Engineer: The target is an AlpA family transcriptional regulator from Vibrio: MFTKHQISEILSISEGTIAKLPNFPEKIDSPYLSNLVLYKKDDVFTWLCNVINTREGCKHYQGEIEKERVIRLSELTGILNVSKSHIYAQIEKSNLPRPIKLGKRASGWLLSEINDTLLQSGLDEIA

The starting binder is a nanobody, numbered sequentially along its chain: QVQLVESGGGLVQAGGSLRLSCAASGFTSSIKGAYWYRQAPGKEREWVAAILYSSSYTEYADSVKGRFTISRDNAKNTVYLQMNSLKPEDTAVYYCYVFSRGQYWGQGTQVTVSA

A model of the two together, with the target as the first chain:
Amino acid sequence: MFTKHQISEILSISEGTIAKLPNFPEKIDSPYLSNLVLYKKDDVFTWLCNVINTREGCKHYQGEIEKERVIRLSELTGILNVSKSHIYAQIEKSNLPRPIKLGKRASGWLLSEINDTLLQSGLDEIA
Amino acid sequence: QVQLVESGGGLVQAGGSLRLSCAASGFTSSIKGAYWYRQAPGKEREWVAAILYSSSYTEYADSVKGRFTISRDNAKNTVYLQMNSLKPEDTAVYYCYVFSRGQYWGQGTQVTVSA
């Protein structure tokens, strides 16, 4: 089971944004946990896999979905120690994939996509 | 051992129909989602249709909307792609892709649509 907080950490979004995600799975109604909103882990991962697989011009997902998290632009600038403009330039040069779109205002990269980019550059993976 | 076996491909004239099947075996956990992809000669593999098992959700690429229907039969552990009003542009190898605990591909089935 995932809490809203755990989902917000995996997707790098606010808990309030979860309700705005297109086709996001239904919460679990629990009489024992009335103050806690829960989601099935498999439902959340299935939703994320579908967002990846159905994006325009996309590659299918291949990997360990349970180890993924979404890295937003601000975190990515810190990881790579570069400006936002540099990242956009790398996308235009096809050195960095276009971000996945989770919702209207929520885009980012999979951890695995960033680690593939780092490895191609001879750099260590991140967590 | 996990296997996905596509069938139902073949040669059909434009305007015709085919039904593709993806028979899944060897899965120890429930299938969560299934997808059809296709790859035309000299082109990148592209997404065609998706079905999510937990929500009755289906989605289609714009190029096939209204002509193709993805469905499943849980008793047979099989996913289908009904292809109607076929066009020469639909000529491709069609691949089944399944999400469960991991991701699995079939070996593909050829669909050829003649003018």

Where does it sit?

Analyst: Against the target's helical residues from D42 to T54, the H60 to G63 loop, nearby I65, and N23. All structures and outcomes here are computed, not measured.

Engineer: The first candidate is K32Y in the binder's CDR1, where the lysine rests on the target's T46. Does it retain, exceed or fall short of the starting binding?

Analyst: It is predicted to fall short. No reliable pose emerges, so the cause is unclear.

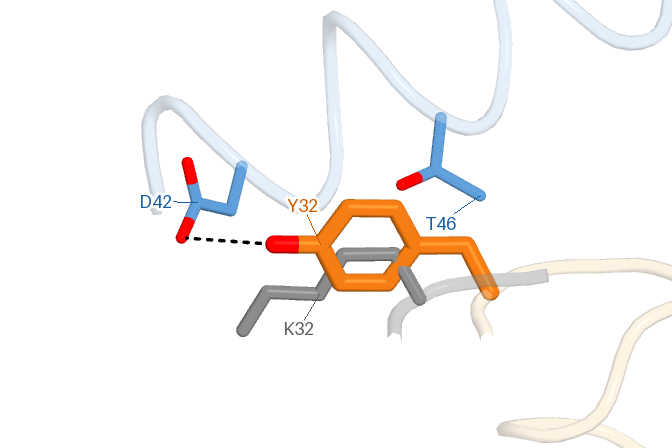
K32Y near the target's D42 and T46, with the old side chain gray, the new one orange and target residues blue. In every panel, a dashed line is a polar contact in that particular model; some don't hold up in repeat predictions, and the text doesn't count them.

Engineer: Should Y57D with Y97I go into affinity maturation? Y57 in CDR2 hydrogen-bonds to the target's N23; Y97 in CDR3 lies against N53 and H60 and bonds to Y61's backbone.

Analyst: No, together they seem to undermine predicted binding badly, and the placement becomes uncertain. Losing two long, hydrogen-bonding rings may be responsible, but their effects can't be separated.

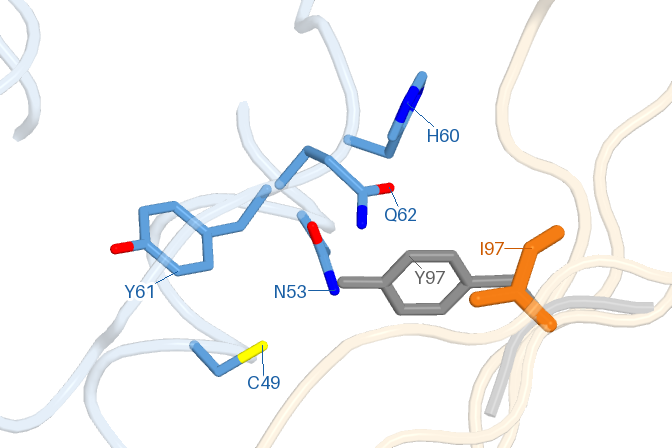
Y97I overlaid on the earlier pose, near the target's N53, H60 and Y61.

Engineer: The binder's Y35, in CDR1, hydrogen-bonds to N50 and presses against N50 and N53. How does Y35Q affect the bound state?

Analyst: It is strongly destabilised in the prediction, with no dependable pose. Glutamine can still hydrogen-bond, which suggests the ring's shape matters.

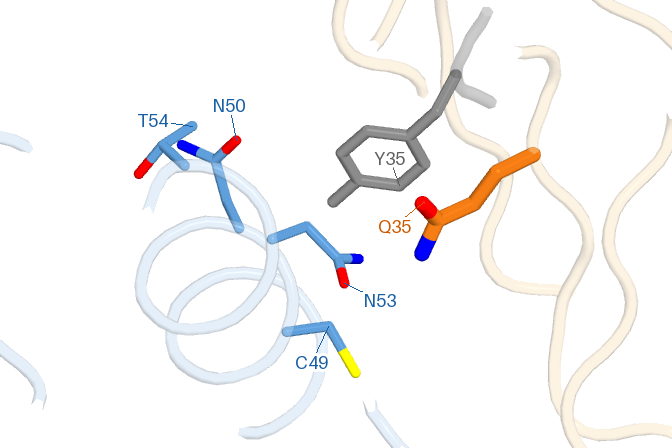
Y35Q beside the target's N50 and N53.

Engineer: What does K32Y with F99L do to affinity? K32 touches the target's T46, while F99 in CDR3 contacts T46, C49 and I65.

Analyst: Expected affinity drops sharply, and the pose is unresolved. The drop exceeds that of K32Y alone, so leucine may fill this largely nonpolar patch less well than phenylalanine.

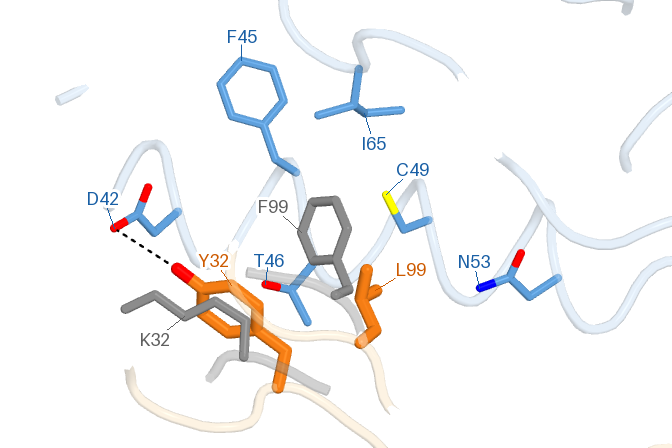
F99L and K32Y near the target's T46, C49 and I65.

Engineer: Q103 in CDR3 lies along the target's Y61 and Q62, hydrogen-bonding to Q62 and the G63 backbone. How does Q103M compare with the best design so far?

Analyst: Its predicted binding falls far short, without a settled pose. Methionine is similar in size but lacks the amide, which this polar loop probably favors.

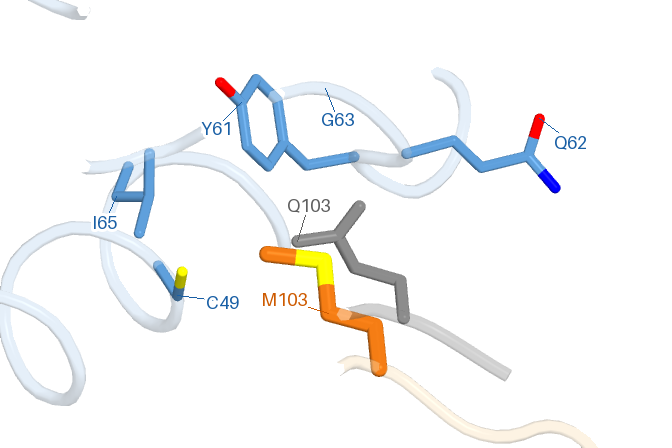
Q103M beside the target's Y61, Q62 and G63.

Engineer: Should E59G with Q103L go forward? E59 in CDR2 touches the target's T54, and Q103 has those same loop bonds.

Analyst: No, modelled binding suffers greatly and the nanobody can't be placed reliably. Leucine also lacks an amide, though removing the side chain at 59 could contribute.

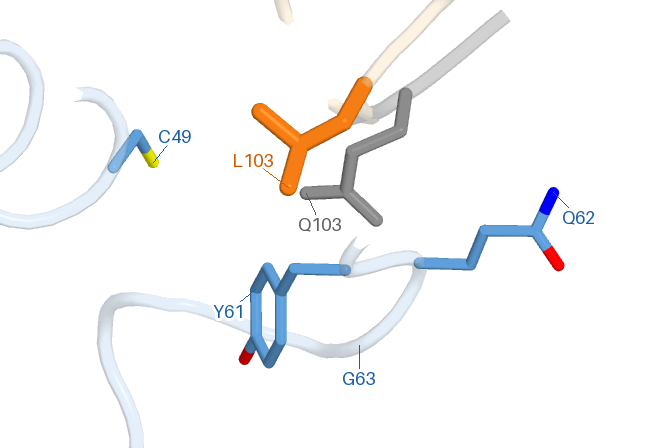
Q103L near the target's Y61, Q62 and G63.

Engineer: In CDR2, L52 leans on the target's N50 and Y57 bonds to N23. What is the impact of L52V with Y57R?

Analyst: The computed bound state is destabilised, and its geometry is uncertain. Valine's shorter reach or arginine's charge and flexibility could each be responsible.

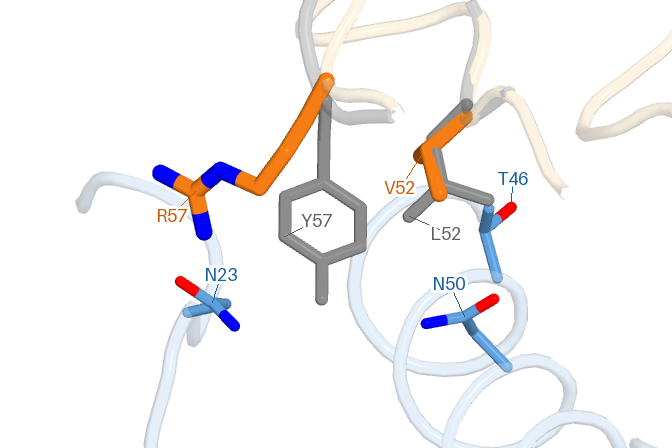
Y57R and L52V overlaid on the earlier pose, near the target's N23, T46 and N50.

Engineer: What does Y35V do to affinity, replacing the tyrosine that meets the target's N50 and N53?

Analyst: It reduces predicted affinity steeply, leaving no trustworthy pose. Neither a polar nor a small greasy substitute serves, so the position may need both ring and hydroxyl.

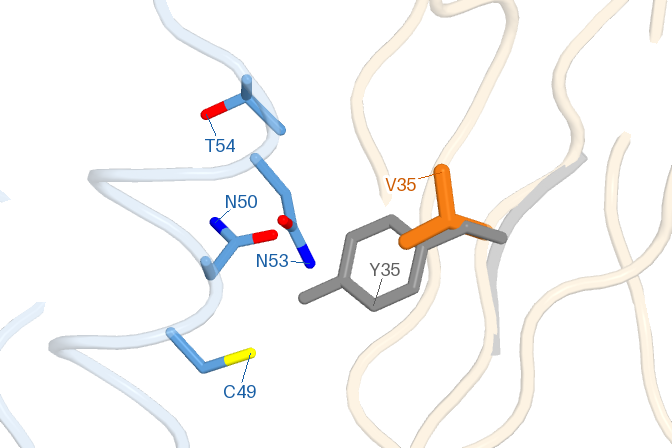
Y35V overlaid on the earlier pose, near the target's N50 and N53.

Engineer: Y35G with E59R changes that tyrosine and the glutamate touching the target's T54. Does it retain, exceed or fall short of the best design so far?

Analyst: It falls far short in predicted binding, with no clear placement. That fits the other Y35 swaps and says little about the charge reversal at 59.

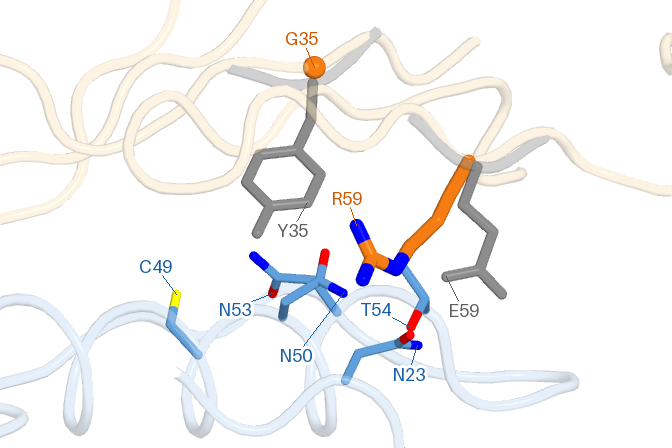
E59R and Y35G overlaid on the earlier pose, near the target's N50, N53 and T54.

Engineer: Should L52S with Y53S go into maturation? Both are in CDR2: L52 touches the target's N50, and Y53 has no steady contact.

Analyst: Yes, they seem to boost predicted binding, making this the best design so far. The pose shifts. S52 nestles against D42, D43 and T46 and hydrogen-bonds to D43, while S53 bonds to D42 through side chain and backbone. The binder's K32 trades T46 for a salt bridge with E66, and Y35 moves its hydrogen bond from N50 to T46's backbone. Small hydroxyl side chains plausibly let CDR2 approach the aspartates, though neither swap earns the credit alone.

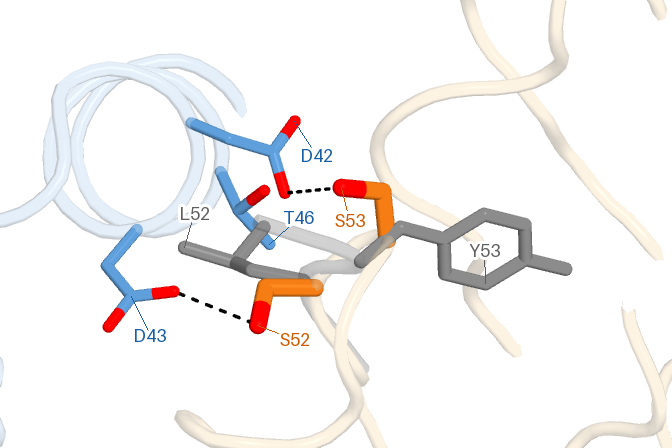
L52S and Y53S near the target's D42, D43 and T46, with the old binder overlaid on the new pose.

Engineer: With both serines carried forward, K32 pairs with the target's E66. How does K32Y affect the bound state here?

Analyst: The prediction has it stabilised, and this becomes the best design so far. Y32 packs against F45, I65 and E66, hydrogen-bonds to E66, and bonds to T46 through its backbone. The binder's S54 gains bonds to D42 and Y97 to N53, although some contacts go, including Q103's bond to G63. The swap that hurt earlier probably helps because the shifted pose offers the ring a nonpolar surface.

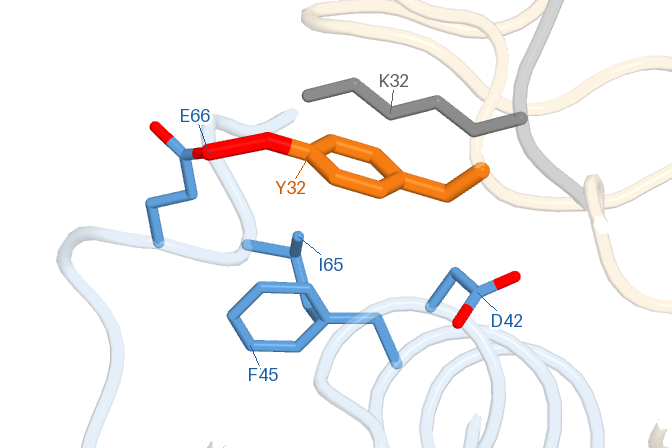
K32Y beside the target's F45, I65 and E66.

Engineer: What does Y32Q with E59T do to affinity? Y32 has those contacts, and E59 now rests on the target's N23.

Analyst: It reduces expected affinity. T59 hydrogen-bonds to N23, but Q32 only grazes D42 and E66, and S54 loses its bonds to D42. Lost ring packing is a plausible cause, though the swaps come together.

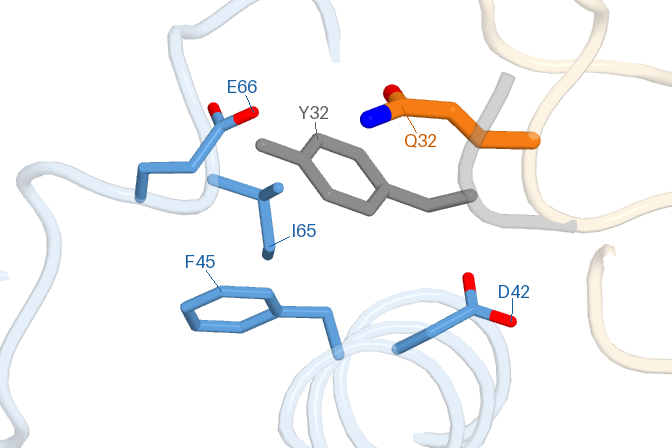
Y32Q near the target's F45, I65 and E66.

Engineer: Y32A alone replaces the ring lying on the target's F45, I65 and E66. How does it compare with the best design so far?

Analyst: Predicted binding falls far short. A32 merely brushes D42, and S54 again loses its bonds there. The tyrosine seems both to cover its own patch and to help position CDR2.

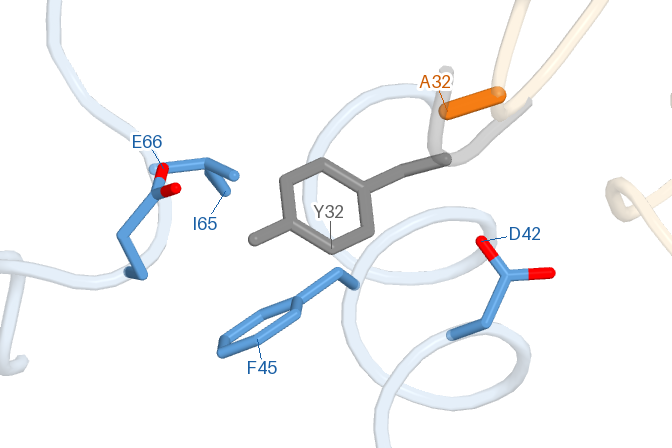
Y32A near the target's D42, F45, I65 and E66.

Engineer: Should E59W with Q103L go forward? E59 touches the target's N23, and Q103 now just lies against Q62.

Analyst: No, computed binding is heavily undermined, with no credible pose. Tryptophan may crowd N23, or leucine may suit the polar loop poorly; this pair can't distinguish them.

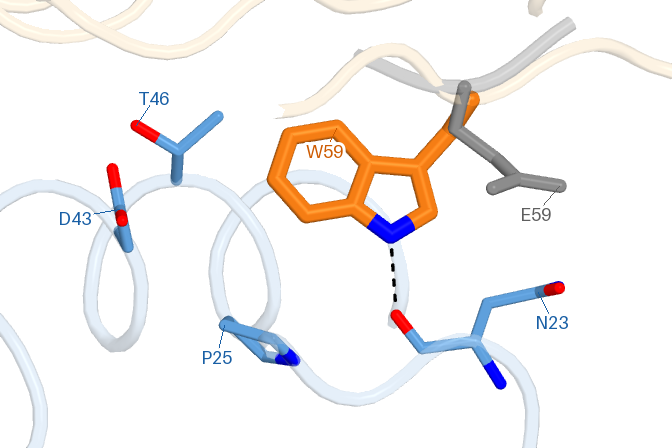
E59W near the target's N23 and P25.

Engineer: The binder's F99 now sits among C49, Y61 and I65. What is the impact of F99K?

Analyst: The modelled bound state is severely destabilised, and the pose is in doubt. Lysine probably brings an unpaired charge to a surface better covered by an aromatic ring.

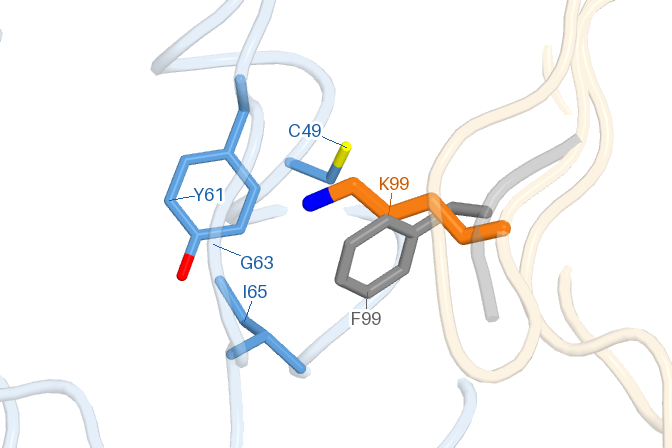
F99K overlaid on the earlier pose, near the target's C49, Y61 and I65.

Engineer: S56 in CDR2 hydrogen-bonds to the target's D43. What does S56K do to affinity?

Analyst: Predicted affinity falls a long way, and no firm pose remains. Despite its opposite charge, lysine may be too long to replace serine's close bond, and the target's K40 could repel it.

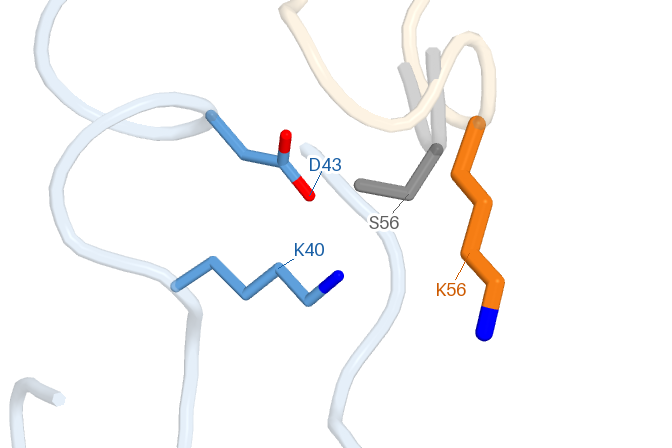
S56K near the target's K40 and D43.

Engineer: S53 in CDR2 hydrogen-bonds to the target's D42. Does S53W retain, exceed or fall short of the best design so far?

Analyst: It exceeds it in predicted binding and takes its place. W53 hardly touches D42, so its own contacts don't explain the gain. Elsewhere, the binder's W47 regains T54, E59 bonds to N23 and F99 reaches F45, hinting at an indirect effect.

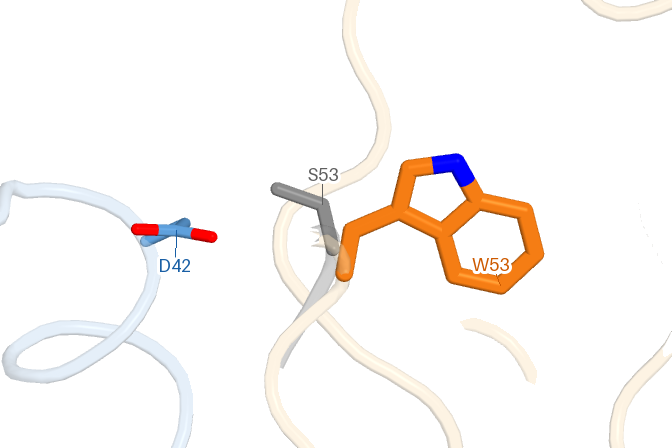
S53W beside the target's D42.

Engineer: With W53 kept, should Y32F with S52R go into maturation? Y32 contacts the target's D42, F45, T46 and I65 and bonds to E66; S52 sits against D42 and bonds to D43.

Analyst: No, predicted binding is greatly weakened, and the placement is unreliable. Phenylalanine lacks the hydroxyl for E66, and arginine may not fit where serine does; either could be responsible.

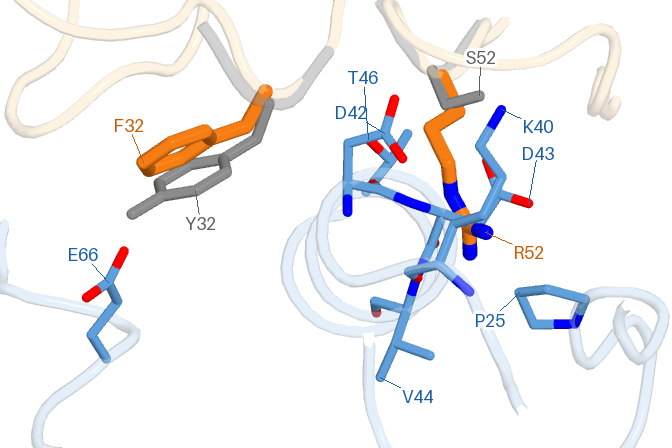
Y32F and S52R overlaid on the earlier pose, near the target's D42, D43 and E66.

Engineer: Which design is best overall?

Analyst: The one carrying K32Y, L52S and Y53W, the last reached through serine. It is predicted to bind far better than the start, with a confidently modelled interface: QVQLVESGGGLVQAGGSLRLSCAASGFTSSIYGAYWYRQAPGKEREWVAAISWSSSYTEYADSVKGRFTISRDNAKNTVYLQMNSLKPEDTAVYYCYVFSRGQYWGQGTQVTVSA

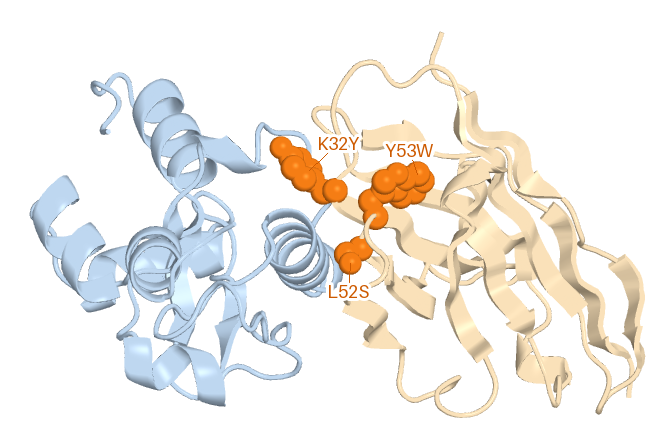
The final complex, with the target pale blue, the binder pale orange and side chains differing from the start as orange spheres.

Engineer: What does this target want from a binder?

Analyst: The predictions favor aromatic rings over its F45, C49, Y61 and I65 surface. In this binder, that means phenylalanine at 99 and tyrosine at 32, which also bonds to E66 but helps only after the CDR2 changes. Tyrosine at 35 covers the helix from T46 to N50.

At the target's D42 and D43, they favor small hydrogen-bonding side chains: serines at binder positions 52, 54 and 56, although 54 is never varied. Tryptophan is favored at 53 for unclear reasons. Glutamine at 103 suits the Y61 to G63 loop. Y57 and E59 bond to the target's N23, and Y97 to N53, but these change only in pairs, so their individual worth is uncertain.

The predictions argue against shrinking the rings at 32, 35 or 99, putting lysine at 56 or 99, or making 103 hydrophobic. Even beside the aspartates, close fit seems to matter more than added positive charge.